Q: The target is a DUF3006 family protein from Halocatena: MTEYRVSFDAIEDEVAKLILYKDGEFQEHLRYRIEELPDGAERNHLGGDFRPEFDDEGTITALHYDEELSERKREEAKEGVKRFKEKLEDS

The starting binder is a nanobody, numbered sequentially along its chain: QVQLQESGGGLVQAGGSLRLSCAASGRTFSIGTMGWFRQAPGTEREFVAAILRRFEITYYADSVKGRFTISIDKAKNTVYLQMNSLKPEDTAVYYCAASESGHPSPDYDYWGQGTQVTVSS

The two are predicted to dock like this:
């Protein structure tokens, strides 16, 4: 079963920068003007993760914010930081 | 290809404060991590602070924790280092660094030219 995830990574000059993943692997950088974000995504979702909805042509038509997924990804990043910091202190 | 330019260095008395800035230009949307390193004469370059761009998760060397604060303005791709309670031991050239990795790494892909911070007693 194919799973897609979209992360909302940055806003730069009113352009949202997102990344599409397929089965956990990077697929594509996505760029939308903030006012043109797919349905369900807003500026205040910056840093969050979504489940995308596609039309028949493979174009994203909606982004469904997933709070639990977003929290899990943030915790994974925090854990990575802790491991990195521990390595610095051991030197 | 990313270019980093530091600013805000200078001479300050012990106990004082400085704020460093690092402006990124070029292909900046690929940047995942930004941070600061420093090097004093006769020493190895040492990690100071870094921030994961997406989550704005910060981390610091123990020697600066509680005194220094890193922050980022994603809209301008500028990272800041607020340095408070400065000590003579903080005297160094401070380098901005950036990585395409969204995960912590000892290896950074891009480096600035450095800005001198001198703390007098």
């Amino acid at each position: 079963m194919t799973e897609y995830r979209v992360s909302f990574d940055a806003i730069e000059d009113e352009v949202a920068k997102l990344i599409l993943y397929k089965d956990g692997e990077f697929q594509e950088h996505l760029r939308y003007r903030i006012e043109e974000l797919p349905d369900g995504a807003e500026r205040n979702h910056l840093g969050g993760d979504f489940r995308p909805e596609f039309d028949d042509e493979g174009t994203i038509t909606a982004l469904h914010y997933d709070e639990e997924l977003s929290e899990r990804k943030r915790e994974e990043a925090k854990e990575g930081v802790k491991r990195f910091k521990e390595k610095l202190e051991d030197s | 290809q990313v270019q980093l330019q530091e600013s805000g260095g200078g001479l300050v008395q012990a106990g004082g404060s400085l704020r460093l800035s690092c402006a990124a230009s070029g292909r900046t949307f690929s940047i995942g991590t930004m941070g600061w390193f420093r090097q004093a004469p006769g020493t190895e370059r040492e990690f100071v602070a870094a921030i994961l761009r997406r989550f704005e998760i910060t981390y610091y060397a123990d020697s600066v924790k509680g005194r220094f604060t890193i922050s980022i303005d994603k809209a301008k791709n500028t990272v800041y280092l607020q340095m408070n309670s400065l000590k003579p031991e903080d005297t160094a050239v401070y380098y901005c660094a950036a990585s395409e990795s969204g995960h912590p790494s000892p290896d950074y892909d891009y480096w600035g030219q450095g800005t001198q911070v001198t703390v007098s007693s």

A: Every structure and every effect on binding here is computed rather than measured, and reflects how a structure prediction model judges the interface.

Q: The first step is I57M, in the binder's CDR2. What happens?

A: It is expected to hurt. Binder Ile57 rests against Ala77 and Lys78 on a target helix. With methionine, the binder cannot be placed reliably, so there are no new contacts to explain the loss. The starting design remains the parent, the one that further mutations build on.

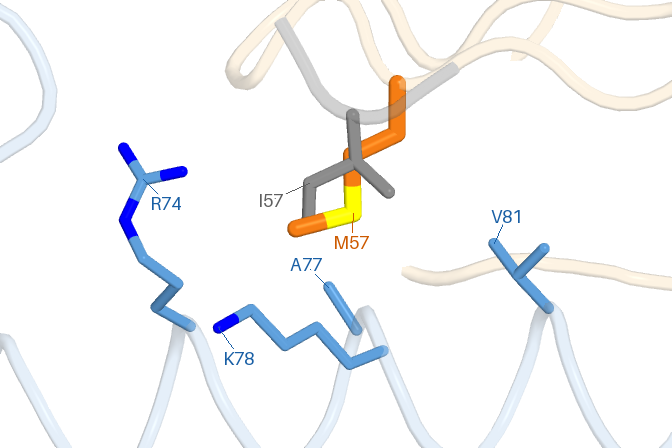
I57M near target Arg74, Ala77, Lys78 and Val81, with the old side chain in gray, the new one in orange and target residues in blue. Only one of the repeated predictions is pictured each time, with dashes for its possible hydrogen bonds; the text goes by what most predictions agree on, which may be fewer bonds.

Q: What about R54H, in the same loop?

A: Predicted affinity falls, and the parent stays. Binder Arg54 forms salt bridges with target Asp9 and Asp49 and hydrogen bonds to the backbone of Gly47 and Gly48. The variant has no dependable pose. Histidine is shorter and mostly neutral, so it probably suits this acidic patch less well.

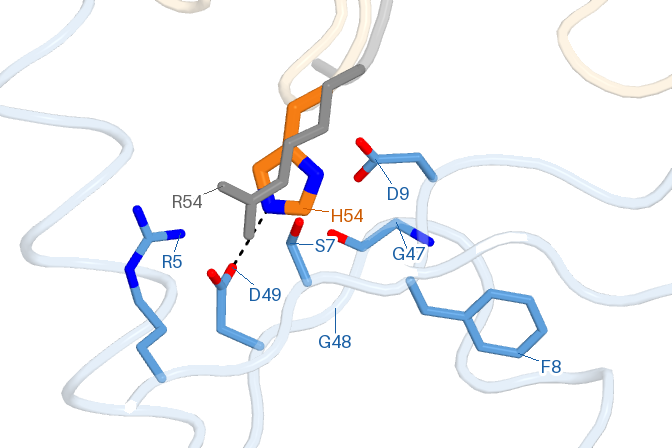
R54H beside target Asp9, Gly47, Gly48 and Asp49.

Q: How does T28H, in CDR1, fare?

A: The modelled interface improves, and this becomes the parent. Binder Thr28 hydrogen bonds to target Glu12, whereas His28 only grazes target Arg31. Elsewhere, binder Arg53 no longer sits close to target Lys17. Relief of that repulsion may contribute, since the histidine's own contact explains little.

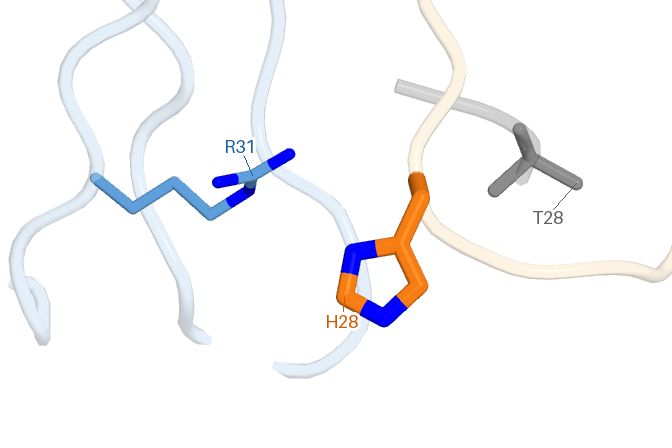
T28H near target Arg31, with the old binder laid onto the new pose.

Q: What does I57R do in CDR2?

A: The variant is predicted to bind much more weakly and is dropped. The parent's Ile57 lies against target Ala77, while the arginine version finds no convincing placement. A positive charge may be unwelcome beside target Arg74 and Lys78.

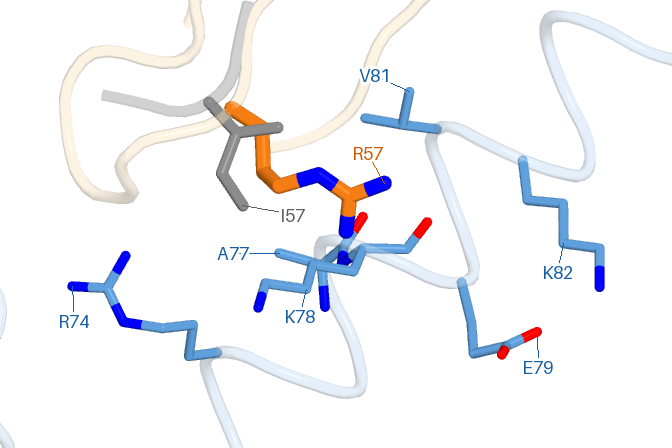
I57R laid onto the earlier design's pose, near target Arg74, Ala77, Lys78 and Val81.

Q: And P104L, in CDR3?

A: The modelled interface deteriorates sharply, so proline stays. Binder Pro104 nestles against target Gly80, Val81 and Phe84, and with leucine the pose becomes uncertain. Glycine leaves a shallow hollow on a helix, which a compact ring plausibly fits better than a projecting side chain.

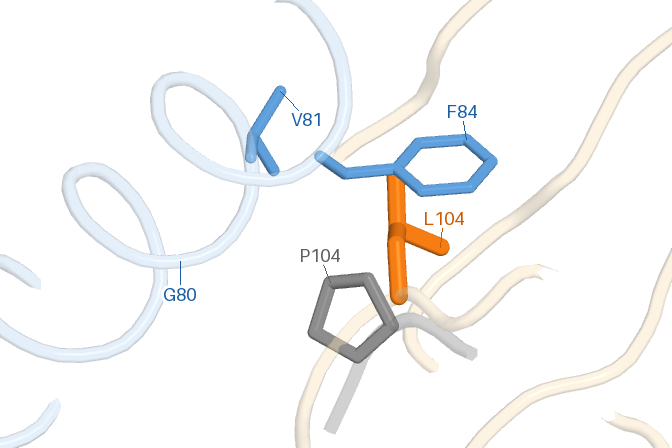
P104L beside target Gly80, Val81 and Phe84.

Q: What comes of Y59K, in CDR2?

A: It is expected to hurt badly and is not kept. Binder Tyr59 lies against target Val81 and Phe84, and the lysine variant cannot be positioned with confidence. The likely cost is trading a broad aromatic ring for a flexible, charged chain on a hydrophobic surface.

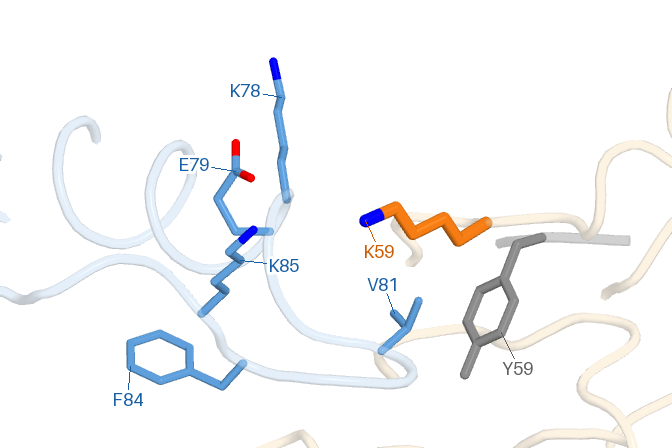
Y59K near target Lys78, Val81, Phe84 and Lys85.

Q: Back at position 54, how does R54S compare with the parent?

A: Predicted affinity falls steeply, and arginine stays. No trustworthy pose emerges with serine. Small and uncharged, it presumably cannot replace the salt bridges from binder Arg54 to target Asp9 and Asp49.

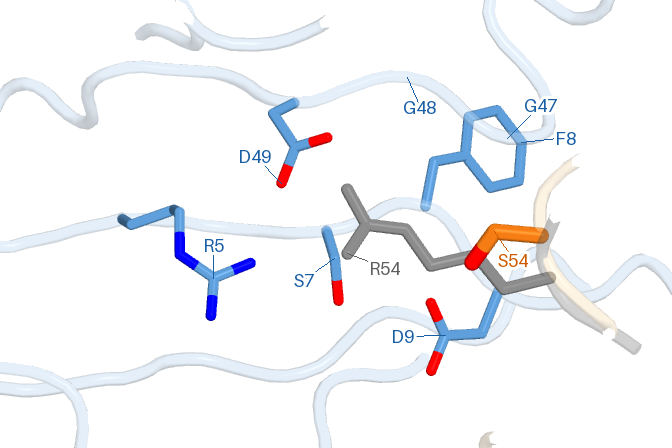
R54S among target Ser7, Asp9, Gly47 and Asp49.

Q: What is the effect of L52R, also in CDR2?

A: This design is predicted to bind far more weakly and is set aside. Binder Leu52 makes a nonpolar contact with target Val81. The variant's placement is unresolved, but putting a charge against that valine is probably costly.

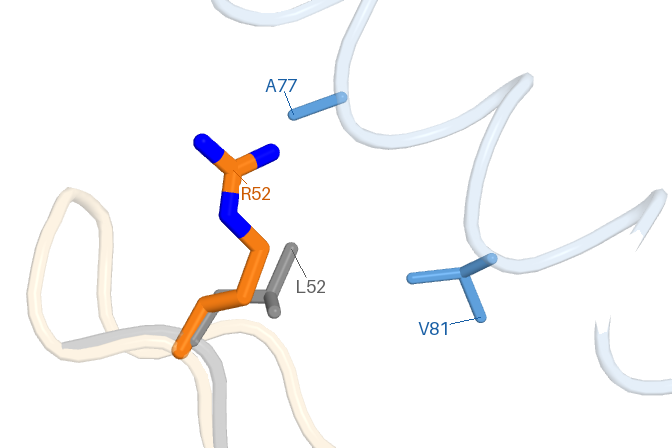
L52R laid onto the earlier design's pose, near target Ala77 and Val81.

Q: And R54T?

A: The modelled interface deteriorates severely, leaving the parent unchanged and giving no reliable pose. Like serine, threonine seems to lack the reach and charge that let binder Arg54 engage target Asp9 and Asp49.

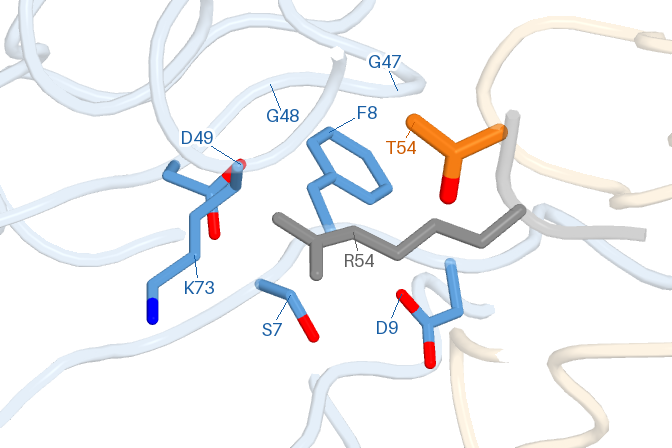
R54T near target Asp9, Gly47, Asp49 and Lys73.

Q: The next step is S30E, in CDR1. What does it do?

A: It is expected to hurt, so serine stays. Binder Ser30 has no consistent target contact. Glu30 gains one with target His29, but a salt bridge that the parent makes between binder Arg53 and target Glu12 disappears. That loss may outweigh the gain.

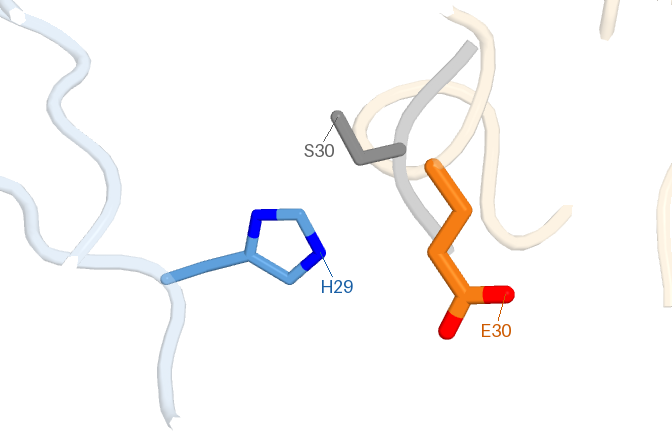
S30E near target His29, with the old binder laid onto the new pose.

Q: How does L52W turn out?

A: Predicted affinity falls a long way, and the mutation is discarded. Binder Leu52 touches target Val81, while tryptophan leaves the complex without a credible arrangement. Hydrophobic character alone appears insufficient here, perhaps because the large ring has no room.

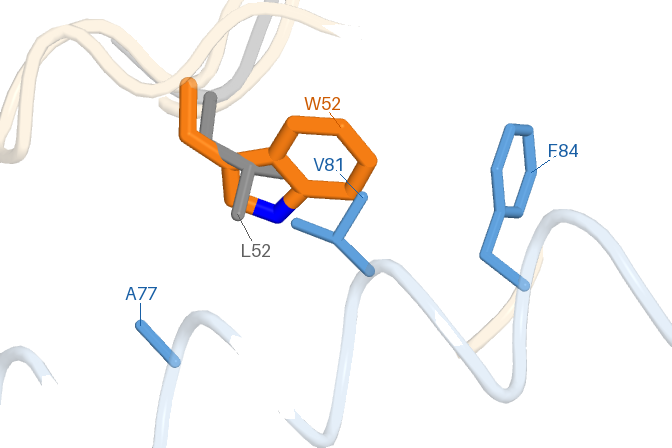
L52W beside target Ala77, Val81 and Phe84.

Q: What about F55W, further along CDR2?

A: The design is predicted to bind more tightly and becomes the parent, now T28H/F55W. Like Phe55, binder Trp55 lies against target Lys73, Arg74 and Ala77, although a backbone hydrogen bond to Arg74 is lost. The larger ring may cover the alanine and the nonpolar stems of the lysine and arginine more fully.

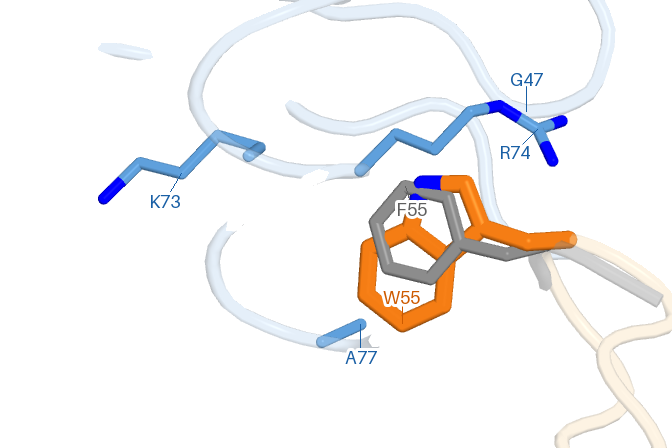
F55W beside target Gly47, Lys73, Arg74 and Ala77.

Q: On that parent, what does I57L do?

A: The modelled interface deteriorates, so isoleucine stays. Binder Ile57 now only brushes target Arg74, Ala77, Lys78 and Val81. Leu57 settles against Arg74 and Lys78, and binder Leu52 gains contact with target Ala77. Binder Asp62 and Lys65 also separate from the like charges of target Glu89 and Lys85. These changes look favorable, so the contacts do not explain the result.

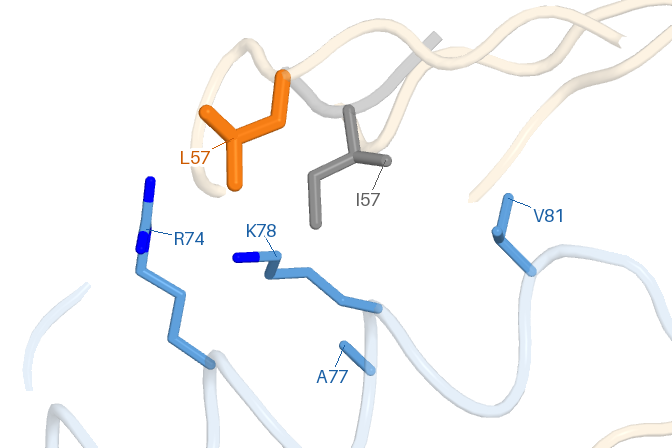
I57L near target Arg74, Ala77, Lys78 and Val81.

Q: And P104F, in CDR3?

A: Predicted affinity falls, and proline is retained. Binder Phe104 keeps the contacts with target Val81 and Phe84 but loses Gly80. The like-charge pairings of binder Asp62 and Lys65 vanish here too, without rescuing the design. Proline's close fit, or its stiffening of the loop, may matter more than added bulk.

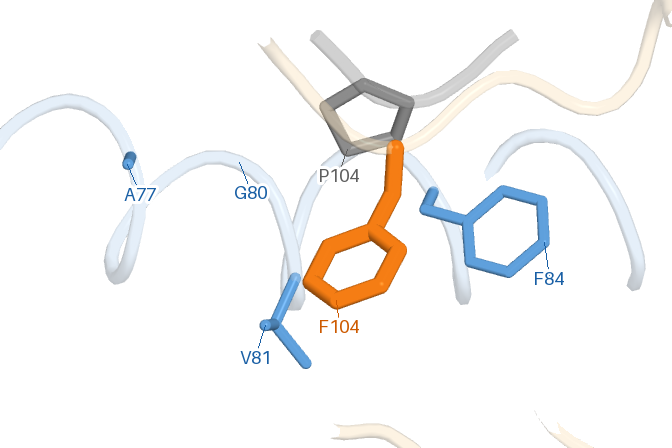
P104F beside target Ala77, Gly80, Val81 and Phe84.

Q: What happens with W55Q?

A: It is expected to hurt greatly, so tryptophan stays. Binder Trp55 spans target Lys73, Arg74 and Ala77, whereas glutamine yields no settled pose. This suggests that the site needs a broad ring, despite the charged residues around it.

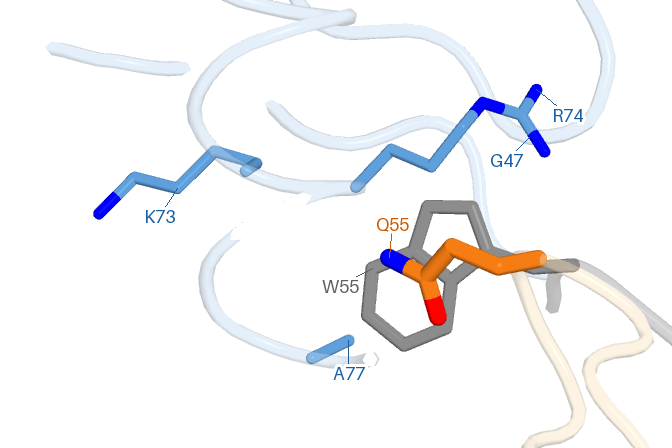
W55Q near target Gly47, Lys73, Arg74 and Ala77.

Q: How does R54K fare?

A: Predicted affinity rises, making T28H/F55W/R54K the parent. Binder Lys54 keeps the salt bridge to target Asp49 and the contacts with Asp9 and Gly47, and it remains near the like charge of target Arg5. It exchanges arginine's hydrogen bonds to the Gly47 and Gly48 backbone for one to target Ser7. Lysine preserves the reach and charge that histidine, serine and threonine lack, and its smaller tip may fit better.

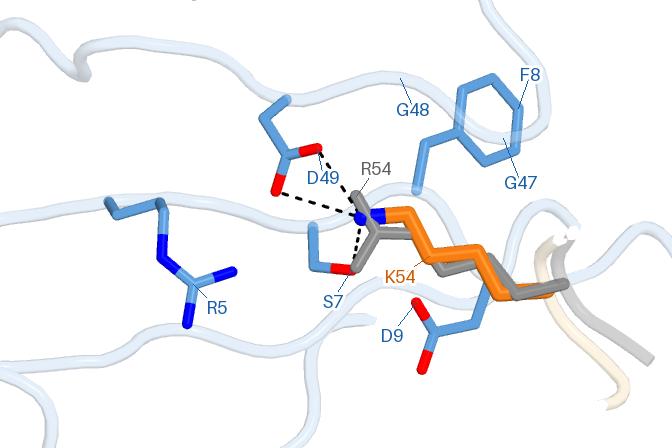
R54K among target Arg5, Ser7, Asp9, Gly47 and Asp49.

Q: What does S30D do in CDR1?

A: The variant is predicted to bind more weakly and is not carried forward. In this parent, binder Ser30 skims target Asp9, Ile19 and His29. Asp30 adds a hydrogen bond to His29 and a salt bridge to target Arg31, while binder Ile57 closes onto target Ala77. Those gains do not account for the outcome, though stripping water from a carboxylate could be a cost for both acidic replacements.

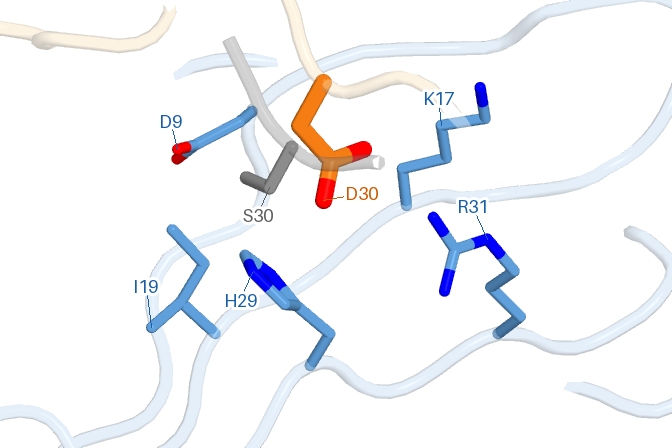
S30D near target Asp9, Ile19, His29 and Arg31.

Q: And P106L, in CDR3?

A: Predicted affinity is essentially unchanged, so the parent stands. Binder Pro106 touches target Phe84. Leu106 reaches target Leu88 as well, and binder Ile57 gains contact with target Ala77, but the extra packing brings no clear benefit.

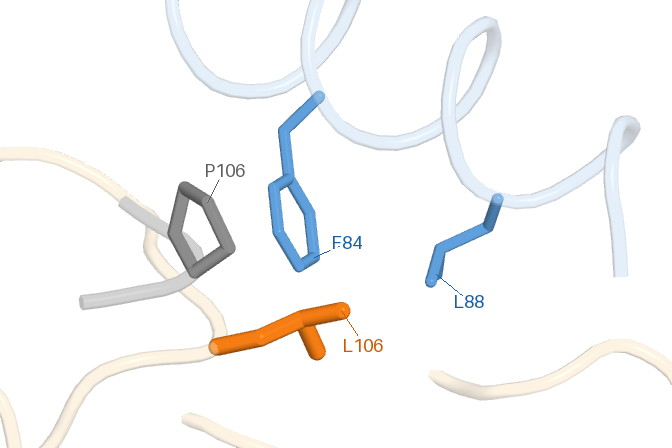
P106L beside target Phe84 and Leu88.

Q: What does I57M do on the current parent?

A: It is expected to hurt here too, and isoleucine stays. This time there is a pose, in which binder Met57 presses against target Arg74, Ala77 and Lys78, residues that Ile57 only grazes. The contacts leave the loss unexplained. Since leucine and arginine also fare worse, isoleucine's branching near the backbone may help shape CDR2.

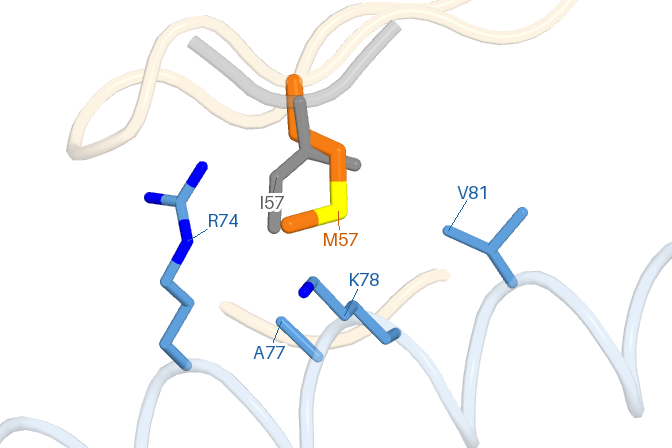
I57M near target Arg74, Ala77, Lys78 and Val81.

Q: Which design is best overall?

A: T28H/F55W/R54K is predicted to bind much more tightly than the start, although confidence in its modelled interface is only moderate. Its sequence is: QVQLQESGGGLVQAGGSLRLSCAASGRHFSIGTMGWFRQAPGTEREFVAAILRKWEITYYADSVKGRFTISIDKAKNTVYLQMNSLKPEDTAVYYCAASESGHPSPDYDYWGQGTQVTVSS

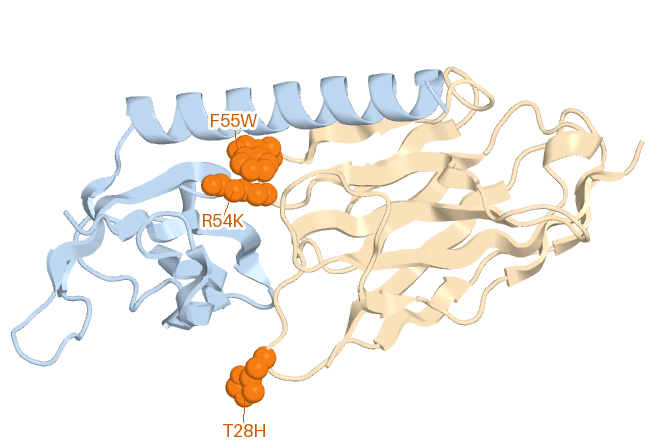
The whole final complex, with the target in pale blue, the binder in pale orange and the T28H/F55W/R54K side chains as orange spheres.

Q: What does this target want from a binder?

A: On the target's strands, the predictions favor a long, positive side chain at binder position 54, preferably lysine, reaching target Asp49 and Ser7. In the best design, binder Arg53 also forms a salt bridge with target Glu12, and binder His28 hydrogen bonds to target Arg31.

Along the target's helical surface, they favor a large aromatic at binder position 55, preferably tryptophan, against Lys73, Arg74 and Ala77. Binder Tyr59, Pro104, Pro106 and framework Phe47 together cover the nonpolar stretch of target Gly80, Val81, Phe84 and Leu88. Position 106 tolerates leucine, while binder Ser30, Leu52 and Ile57 outperform every replacement tried.

The predictions argue against short, neutral residues at binder position 54, glutamine at 55, positive charges at 52, 57 or 59, extra bulk at 52 or 104, and acids at 30. Added contacts alone are a poor guide, since several mutations gain them with no rise in predicted affinity.